Reading the interface between a nanobody and TnpV

The target is the TnpV protein of Agathobacter rectalis, and the sequence used here may be just one domain of it. The binding site is mostly helical, with a patch of greasy side chains surrounded by charged ones.

The target sequence is: MNMELDYMQSGDYLIPNIVPNQQSNEPLGRMARLHRRWLETKHHGNFTALLMQGVLEDTCLEVGHKAEAEIDRLMEKMMKEENVTEELKRQDQMEWVRQVNNIKARAEEIVLETIVYTL

The starting binder is a nanobody of 115 residues: QVQLQESGGGLVQAGGSLRLSCAVSGIAASDINVYWYRQAPGKQRELVAIIFTDGETNYADSAKGRFTISRDNTKNTVYLQMDNLKPEDTAVYYCNAYYDDDEYWGQGTQVTVSS

Backbone model:
């Protein structure tokens, strides 16, 4: 964290503008919301500490972004490993969709246990 | 026909070690992602570890640093080496794989860790 002293205008005055650590206004995605709820219900001490430090929402956003990136990585990897290809999509689009959805569900289970539901 | 069969469970004292085996038949173990799950009484089944076809491994937080998943292609078997066992590790352990749009499970092997 870098804190810089500058000034902002308030009416006719210049006052010091101290910019504290800012939490993002980004709404929590699903994985971030799952992490938040898991902290709140299973790890209340950690939840309260992060809330009092003013970093709870940013912590959950970070976990959520990491989780979504890992889901994407695992999806690509598993689709390649299981031969879920553009050729399959062309031959049988409904089967391709079914296999992609199955892979996504399995990738999400992995990410929940390895990233989202961890401290 | 793909089949998975676990072995190696048993009773062990806390701090001890066990090695579980998942014998794979009907397909090369290197052609499937193999998962280890466990289920303790009164708890939901939880993921423990994964070994992917390319050899990458992932671990649940409860297993990191104590358990190691590995594969021996000549024996067509996936192993879960469990070290520094704790009473909380007491569960039925299952291996699992997905192949050709079907899901396969072994029968499970009981691990009991006494304090």
């Amino acid at each position: 964290m870098n804190m810089e002293l500058d000034y902002m205008q308030s009416g006719d005055y210049l006052i010091p503008n101290i910019v504290p650590n800012q939490q993002s206004n980004e709404p929590l995605g699903r994985m971030a919301r799952l992490h938040r709820r898991w902290l709140e219900t299973k790890h209340h001490g950690n939840f309260t500490a992060l809330l009092m430090q003013g970093v709870l929402e940013d912590t959950c956003l970070e976990v959520g972004h990491k989780a979504e990136a890992e889901i994407d990585r695992l999806m690509e990897k598993m689709m390649k490993e299981e031969n879920v290809t553009e050729e399959l999509k062309r031959q049988d689009q409904m089967e391709w969709v079914r296999q992609v959805n199955n892979i996504k569900a399995r990738a999400e289970e992995i990410v929940l246990e390895t990233i989202v539901y961890t401290l | 026909q793909v089949q998975l069969q676990e072995s190696g469970g048993g009773l062990v004292q806390a701090g001890g070690s066990l090695r579980l085996s998942c014998a794979v038949s009907g397909i090369a173990a290197s052609d499937i992602n193999v998962y280890w799950y466990r289920q303790a009484p009164g708890k939901q089944r939880e993921l423990v570890a994964i070994i992917f076809t390319d050899g990458e491994t992932n671990y649940a937080d409860s297993a990191k640093g104590r358990f190691t998943i590995s594969r021996d292609n000549t024996k067509n078997t996936v192993y879960l080496q469990m070290d520094n066992l704790k009473p909380e590790d007491t569960a039925v352990y299952y291996c699992n794989a997905y192949y050709d749009d079907d899901e396969y499970w072994g029968q499970g092997t009981q691990v009991t860790v006494s304090s």

Numbering runs sequentially along each chain, with no antibody scheme. All structures and binding effects here come from computation, and none has been measured.

In the starting model, the nanobody's CDR2 loop lies against target residues L74, K77, M78 and E81. Its framework meets the target around E109 and I110, while CDR3 reaches the target's R98 and R106. Each mutant is made from the best design so far, the baseline, and compared with it. Edited positions always belong to the nanobody.

The first mutant combines A to T at position 28, in CDR1, with Y to E at position 99, in CDR3, and is predicted to diminish binding sharply. Neither position touches the target steadily before or after, so the contacts do not explain the loss. The pair is dropped.

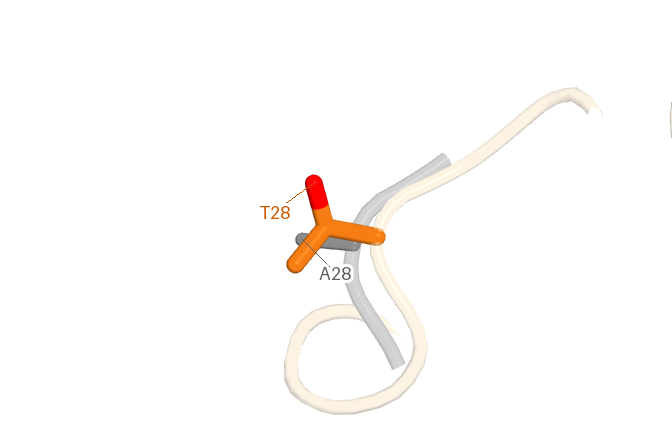
A to T at position 28, with the old side chain gray and the new one orange; target residues, blue in these close-ups, are too distant to be drawn here. In every panel, a dashed line is a polar contact in that particular model; the discussion ignores those that don't recur across predictions.

Changing D to E at position 54, in CDR2, is also predicted to diminish binding greatly. D54 forms a salt bridge with the target's K77 while sitting near the like-charged E81. The mutant has no reliable bound pose. Glutamate keeps the charge but is one carbon longer, which may misplace it between these attracting and repelling neighbors.

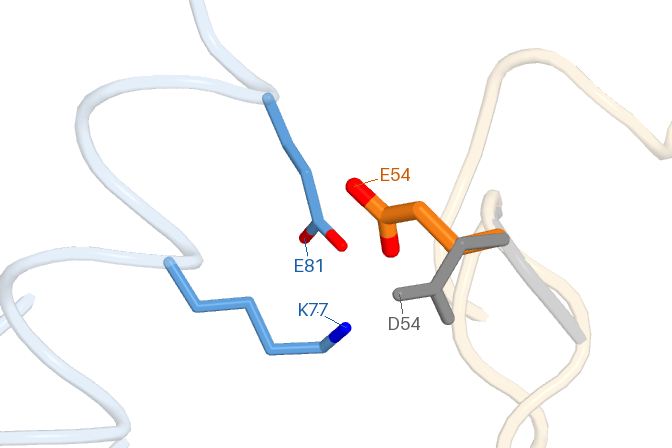
D to E at position 54, overlaid on the baseline pose, with target K77 and E81.

D to S at position 101, in CDR3, is predicted to boost binding. The aspartate has a salt bridge with the target's R98, but it also lies close to the target's acidic E95. Serine gives up the bridge and hydrogen bonds to E95 and Q99 of the target. Relieving the repulsion seems to be worth more than the lost charge pair. This mutant becomes the baseline.

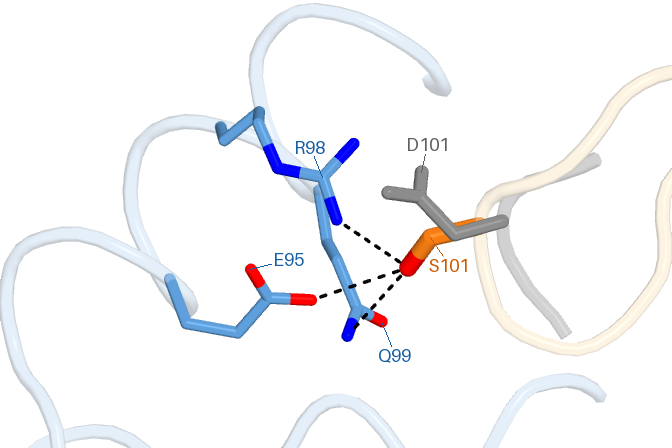
D to S at position 101, with target E95, R98 and Q99.

Next come N to S at position 58 and Y to Q at position 59, both in CDR2, and together they are predicted to boost binding. N58 grazes the target's E70 and I110, whereas S58 grazes I110 and T114. Position 59 only brushes T114 with either side chain. Such faint contacts offer no clear explanation, and neither edit can claim the credit alone. Both join the baseline.

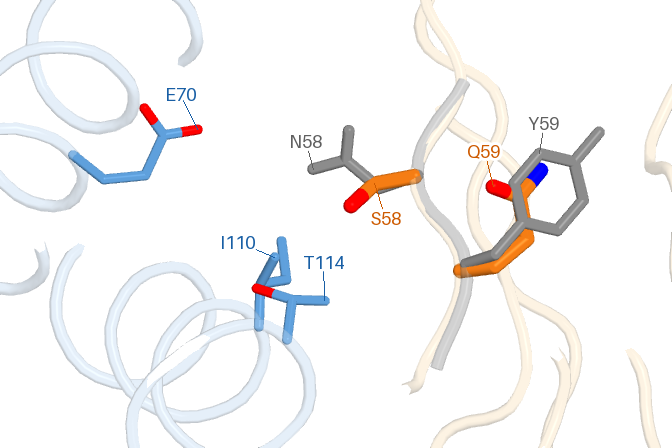
N to S at position 58 and Y to Q at position 59, with target E70, I110 and T114.

Pairing F to L at position 52, in CDR2, with S to F at position 101 is predicted to diminish binding severely. In the baseline, F52 rests against the target's L74, K77 and M78, and S101 hydrogen bonds to E95, Q99 and now also R98. The mutant cannot be placed with confidence. It shrinks a hydrophobic contact and puts a bulky ring in a polar spot, and either could be responsible.

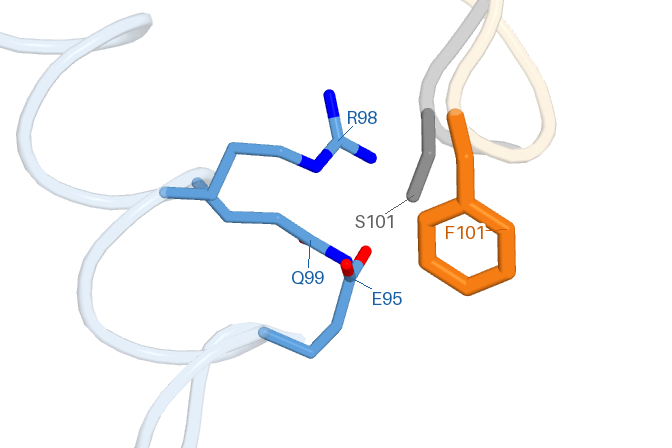
S to F at position 101, overlaid on the baseline pose, with target E95, R98 and Q99.

On its own, F to S at position 52 is predicted to diminish binding heavily, and no dependable pose remains. A phenyl ring can cover the target's L74 and M78 along with the hydrocarbon stem of K77. Small, polar serine probably leaves that surface bare.

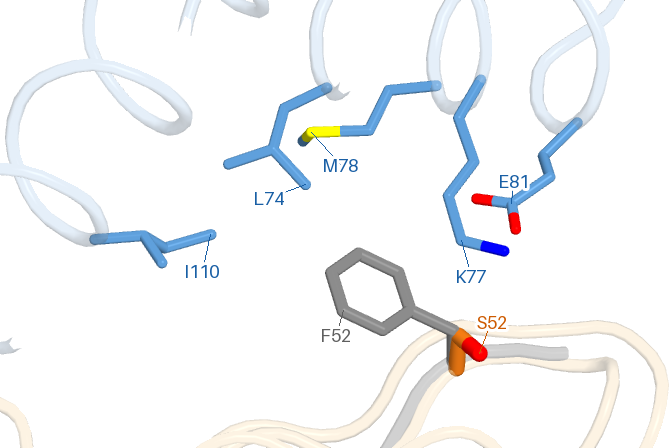
F to S at position 52, overlaid on the baseline pose, with target L74, K77, M78, E81 and I110.

With E to R at position 56, in CDR2, the prediction is again for greatly diminished binding. Although E56 is near the target's acidic E70, it forms salt bridges with R73 and K77 and leans against the latter. The arginine mutant's pose is uncertain, plausibly because a positive charge now faces those basic residues. Unlike D101, this acid seems worth keeping despite an acidic neighbor.

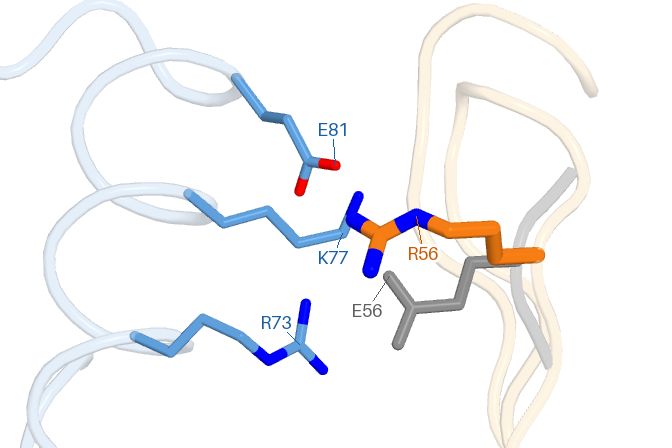
E to R at position 56, overlaid on the baseline pose, with target R73, K77 and E81.

D to T at position 54 is predicted to diminish binding by a wide margin. Threonine would remove the repulsion from the target's E81, but it cannot form the salt bridge to K77, and the model finds no convincing pose. Taken with the glutamate result, this suggests that the position needs both the charge and the short reach of aspartate.

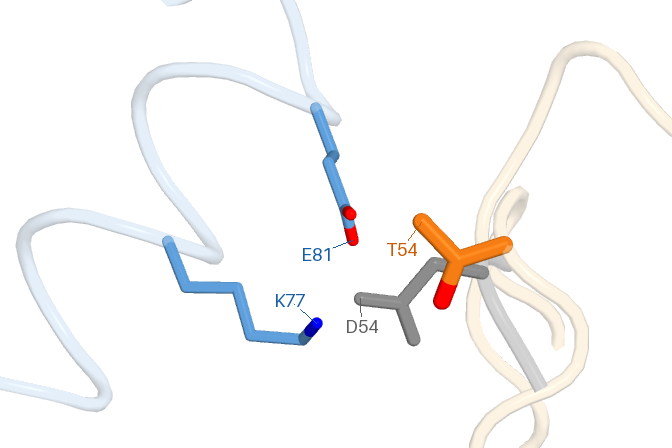
D to T at position 54, with target K77 and E81.

A mutant carrying T to Y at position 53, in CDR2, and S to I at position 58 is predicted to diminish binding steeply. Y53 lies against the target's E81, where T53 made a hydrogen bond, and I58 presses on I110, which serine only grazed. Elsewhere, the nanobody's L47 loses its packing against E113, F52 against M78, and E56 against K77. The added bulk may be nudging the nanobody out of its seat, though the two edits cannot be separated.

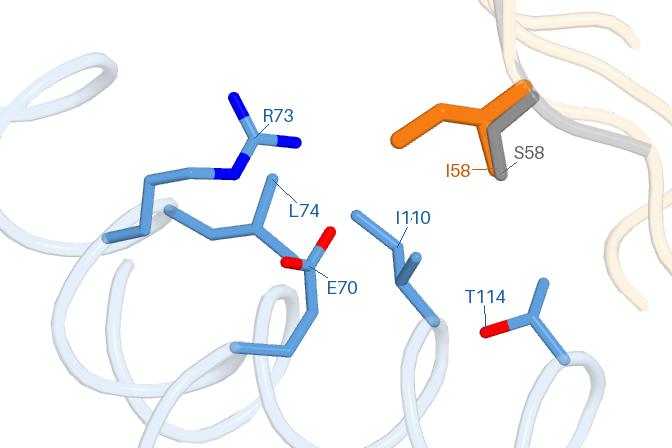
S to I at position 58, with target E70, R73, L74, I110 and T114.

Changing Y to E at position 98, in CDR3, is predicted to leave binding much diminished. The baseline tyrosine lies along the target's N102 and R106. An acid might seem a natural partner for arginine, yet this mutant has no trustworthy pose. The broad face of the ring probably matters more than an opposite charge.

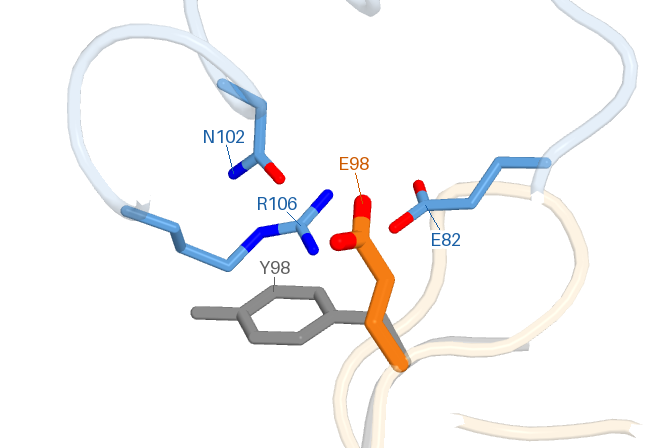
Y to E at position 98, overlaid on the baseline pose, with target E82, N102 and R106.

F to P at position 52 is predicted to diminish binding drastically, with the pose again unresolved. Proline is nonpolar, but it lacks the reach to cover the target's L74, K77 and M78. It also restricts the backbone, which could distort CDR2.

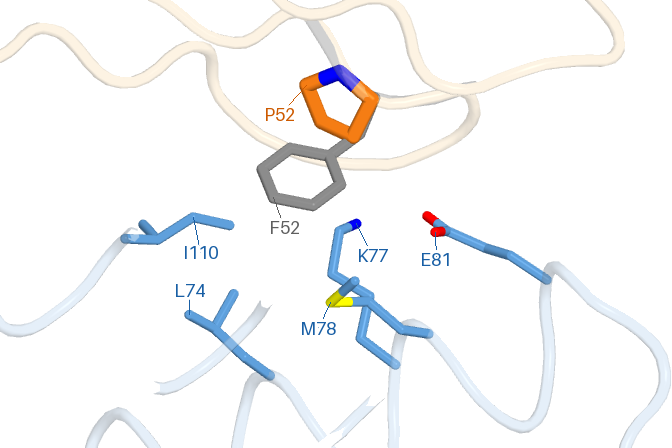
F to P at position 52, overlaid on the baseline pose, with target L74, K77, M78, E81 and I110.

T to K at position 57, in CDR2, is predicted to leave binding about the same. Neither side chain has a lasting contact with the target, which may be why a new charge is tolerated. Next door, E56 stops packing against the target's K77, at no evident cost. The baseline keeps its threonine.

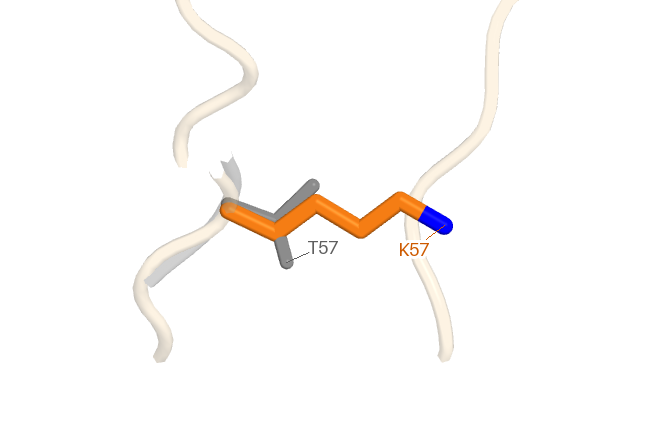
T to K at position 57, with no target residue near enough to draw.

Changing S to G at position 101 is predicted to boost binding. Serine's hydrogen bonds to the target's E95, R98 and Q99 give way to a backbone hydrogen bond to R98, and the nanobody's Y35 slips off the target's I110. Lost contacts do not account for a gain, but glycine's small size and flexibility may let CDR3 settle more comfortably. G101 enters the baseline.

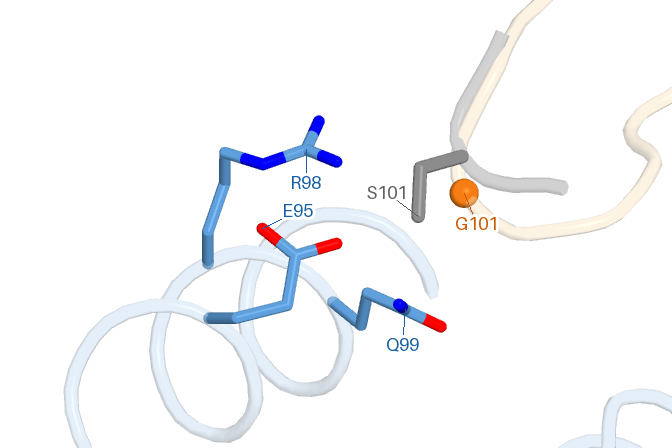
S to G at position 101, with target E95, R98 and Q99.

Predicted binding hardly moves with S to T at position 58. Threonine's extra methyl group turns a glancing touch on the target's T114 into real packing, but a closer contact evidently need not improve the design. Serine stays.

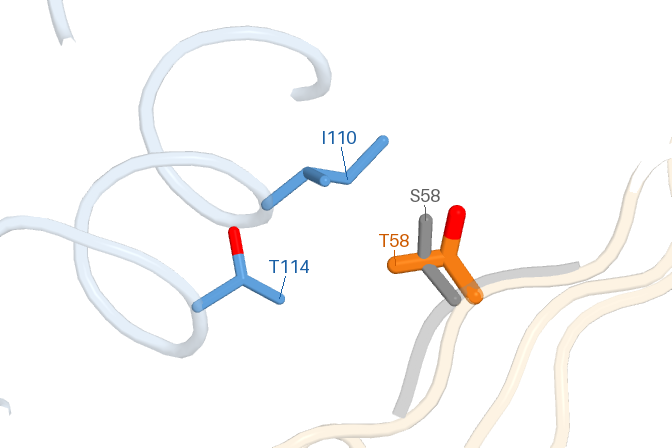
S to T at position 58, with target I110 and T114.

I to L at position 50, in CDR2, likewise leaves predicted binding essentially unchanged. Both side chains sit against the target's I110, so this hydrophobic contact appears to accept either branching pattern. The baseline retains isoleucine.

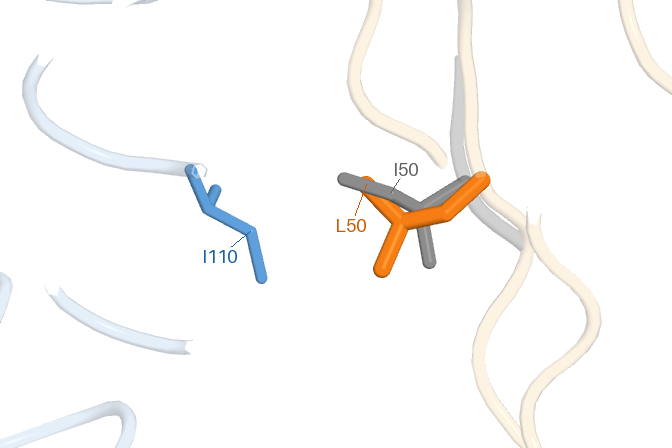
I to L at position 50, with target I110.

Together, Y to E at position 35, in CDR1, and F to L at position 52 are predicted to diminish binding strongly. In the current baseline, Y35 hydrogen bonds to the target's R106, while F52 still covers L74, K77 and M78. Without the two rings there is no reliable pose. Both mutants containing L52 fare badly, but each has a second edit, so leucine's own effect is unknown.

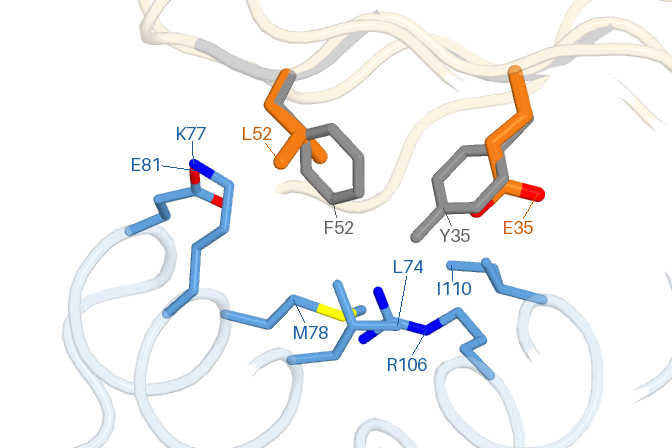
Y to E at position 35 and F to L at position 52, overlaid on the baseline pose, with target L74, K77, M78, E81, R106 and I110.

F to E at position 52 plus T to R at position 53 is predicted to diminish binding markedly. In principle the new charges could pair with the target's K77 and E81, but no convincing pose emerges. The likely costs are an acid on the greasy L74 and M78 patch and the loss of T53's short hydrogen bond to E81, in unknown shares.

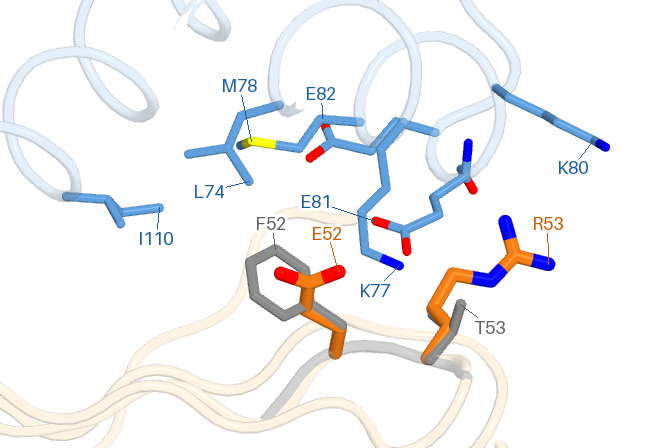
F to E at position 52 and T to R at position 53, overlaid on the baseline pose, with target L74, K77, M78, K80, E81, E82 and I110.

When F to M at position 52 is combined with Y to Q at position 98, predicted binding is greatly diminished and the pose is in doubt. Flexible chains replace the rings that lay on the target's L74, K77 and M78 and on its N102 and R106. This fits a preference for flat aromatic surfaces, without showing which edit costs more.

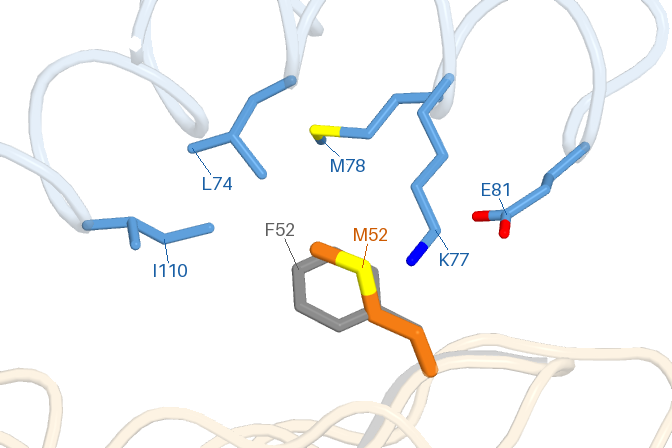
F to M at position 52, with target L74, K77, M78, E81 and I110.

Y to R at position 98 is predicted to diminish binding sharply. Arginine still lies against the target's N102 and R106, but it brings a positive charge close to that of R106. Repulsion probably contributes, yet glutamate fares badly here too, so the loss of the neutral ring is the simplest shared explanation.

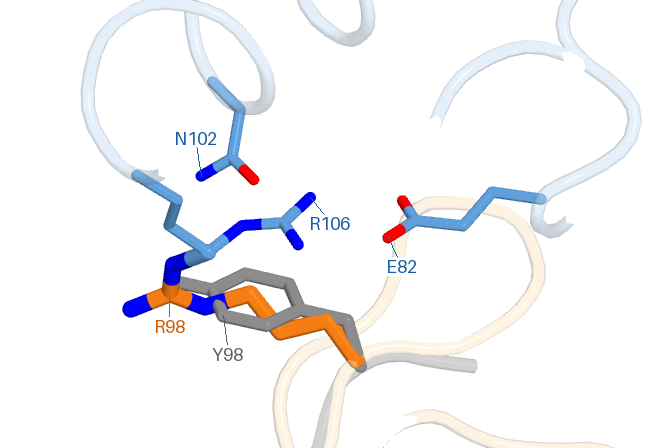
Y to R at position 98, with target E82, N102 and R106.

The best design overall is therefore the baseline with S58, Q59 and G101 in place of the original N58, Y59 and D101. It has a confidently modelled interface and is predicted to bind far better than the starting nanobody.

Its sequence is: QVQLQESGGGLVQAGGSLRLSCAVSGIAASDINVYWYRQAPGKQRELVAIIFTDGETSQADSAKGRFTISRDNTKNTVYLQMDNLKPEDTAVYYCNAYYDGDEYWGQGTQVTVSS

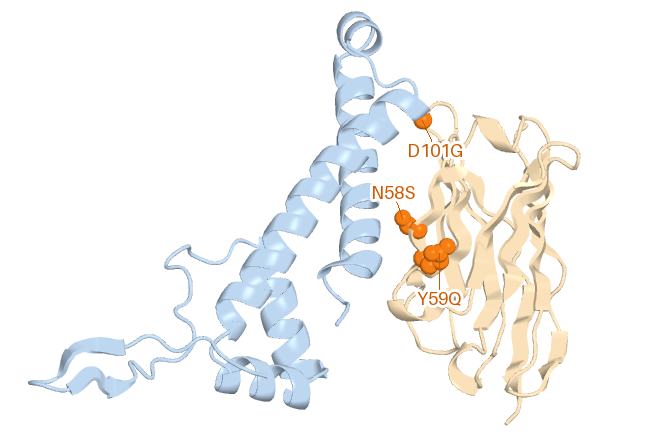
The final complex, with the target pale blue, the nanobody pale orange and the side chains that differ from the start shown as orange spheres.

For this target, the predictions favor two aromatic anchors on the binder: F52 on the target's L74, K77 and M78, and Y98 along its N102 and R106. They also favor the short acid D54 facing the target's K77, and E56 facing R73 and K77. Binder position 101 does best as glycine, meeting the target's R98 through its backbone with no acid beside E95.

Around that core, the target's I110 takes isoleucine or leucine at binder position 50, and serine or threonine both suit position 58. The final model also has the binder's N33 and T53 hydrogen bonding to the target's E81, Y35 to R106 and Y37 to E109, with L47 against I110 and D61 against T118, though none of these is tested alone. The predictions argue against replacing either anchor ring, lengthening or neutralizing D54, reversing the charge at position 56, or adding bulk at positions 53 and 58 together.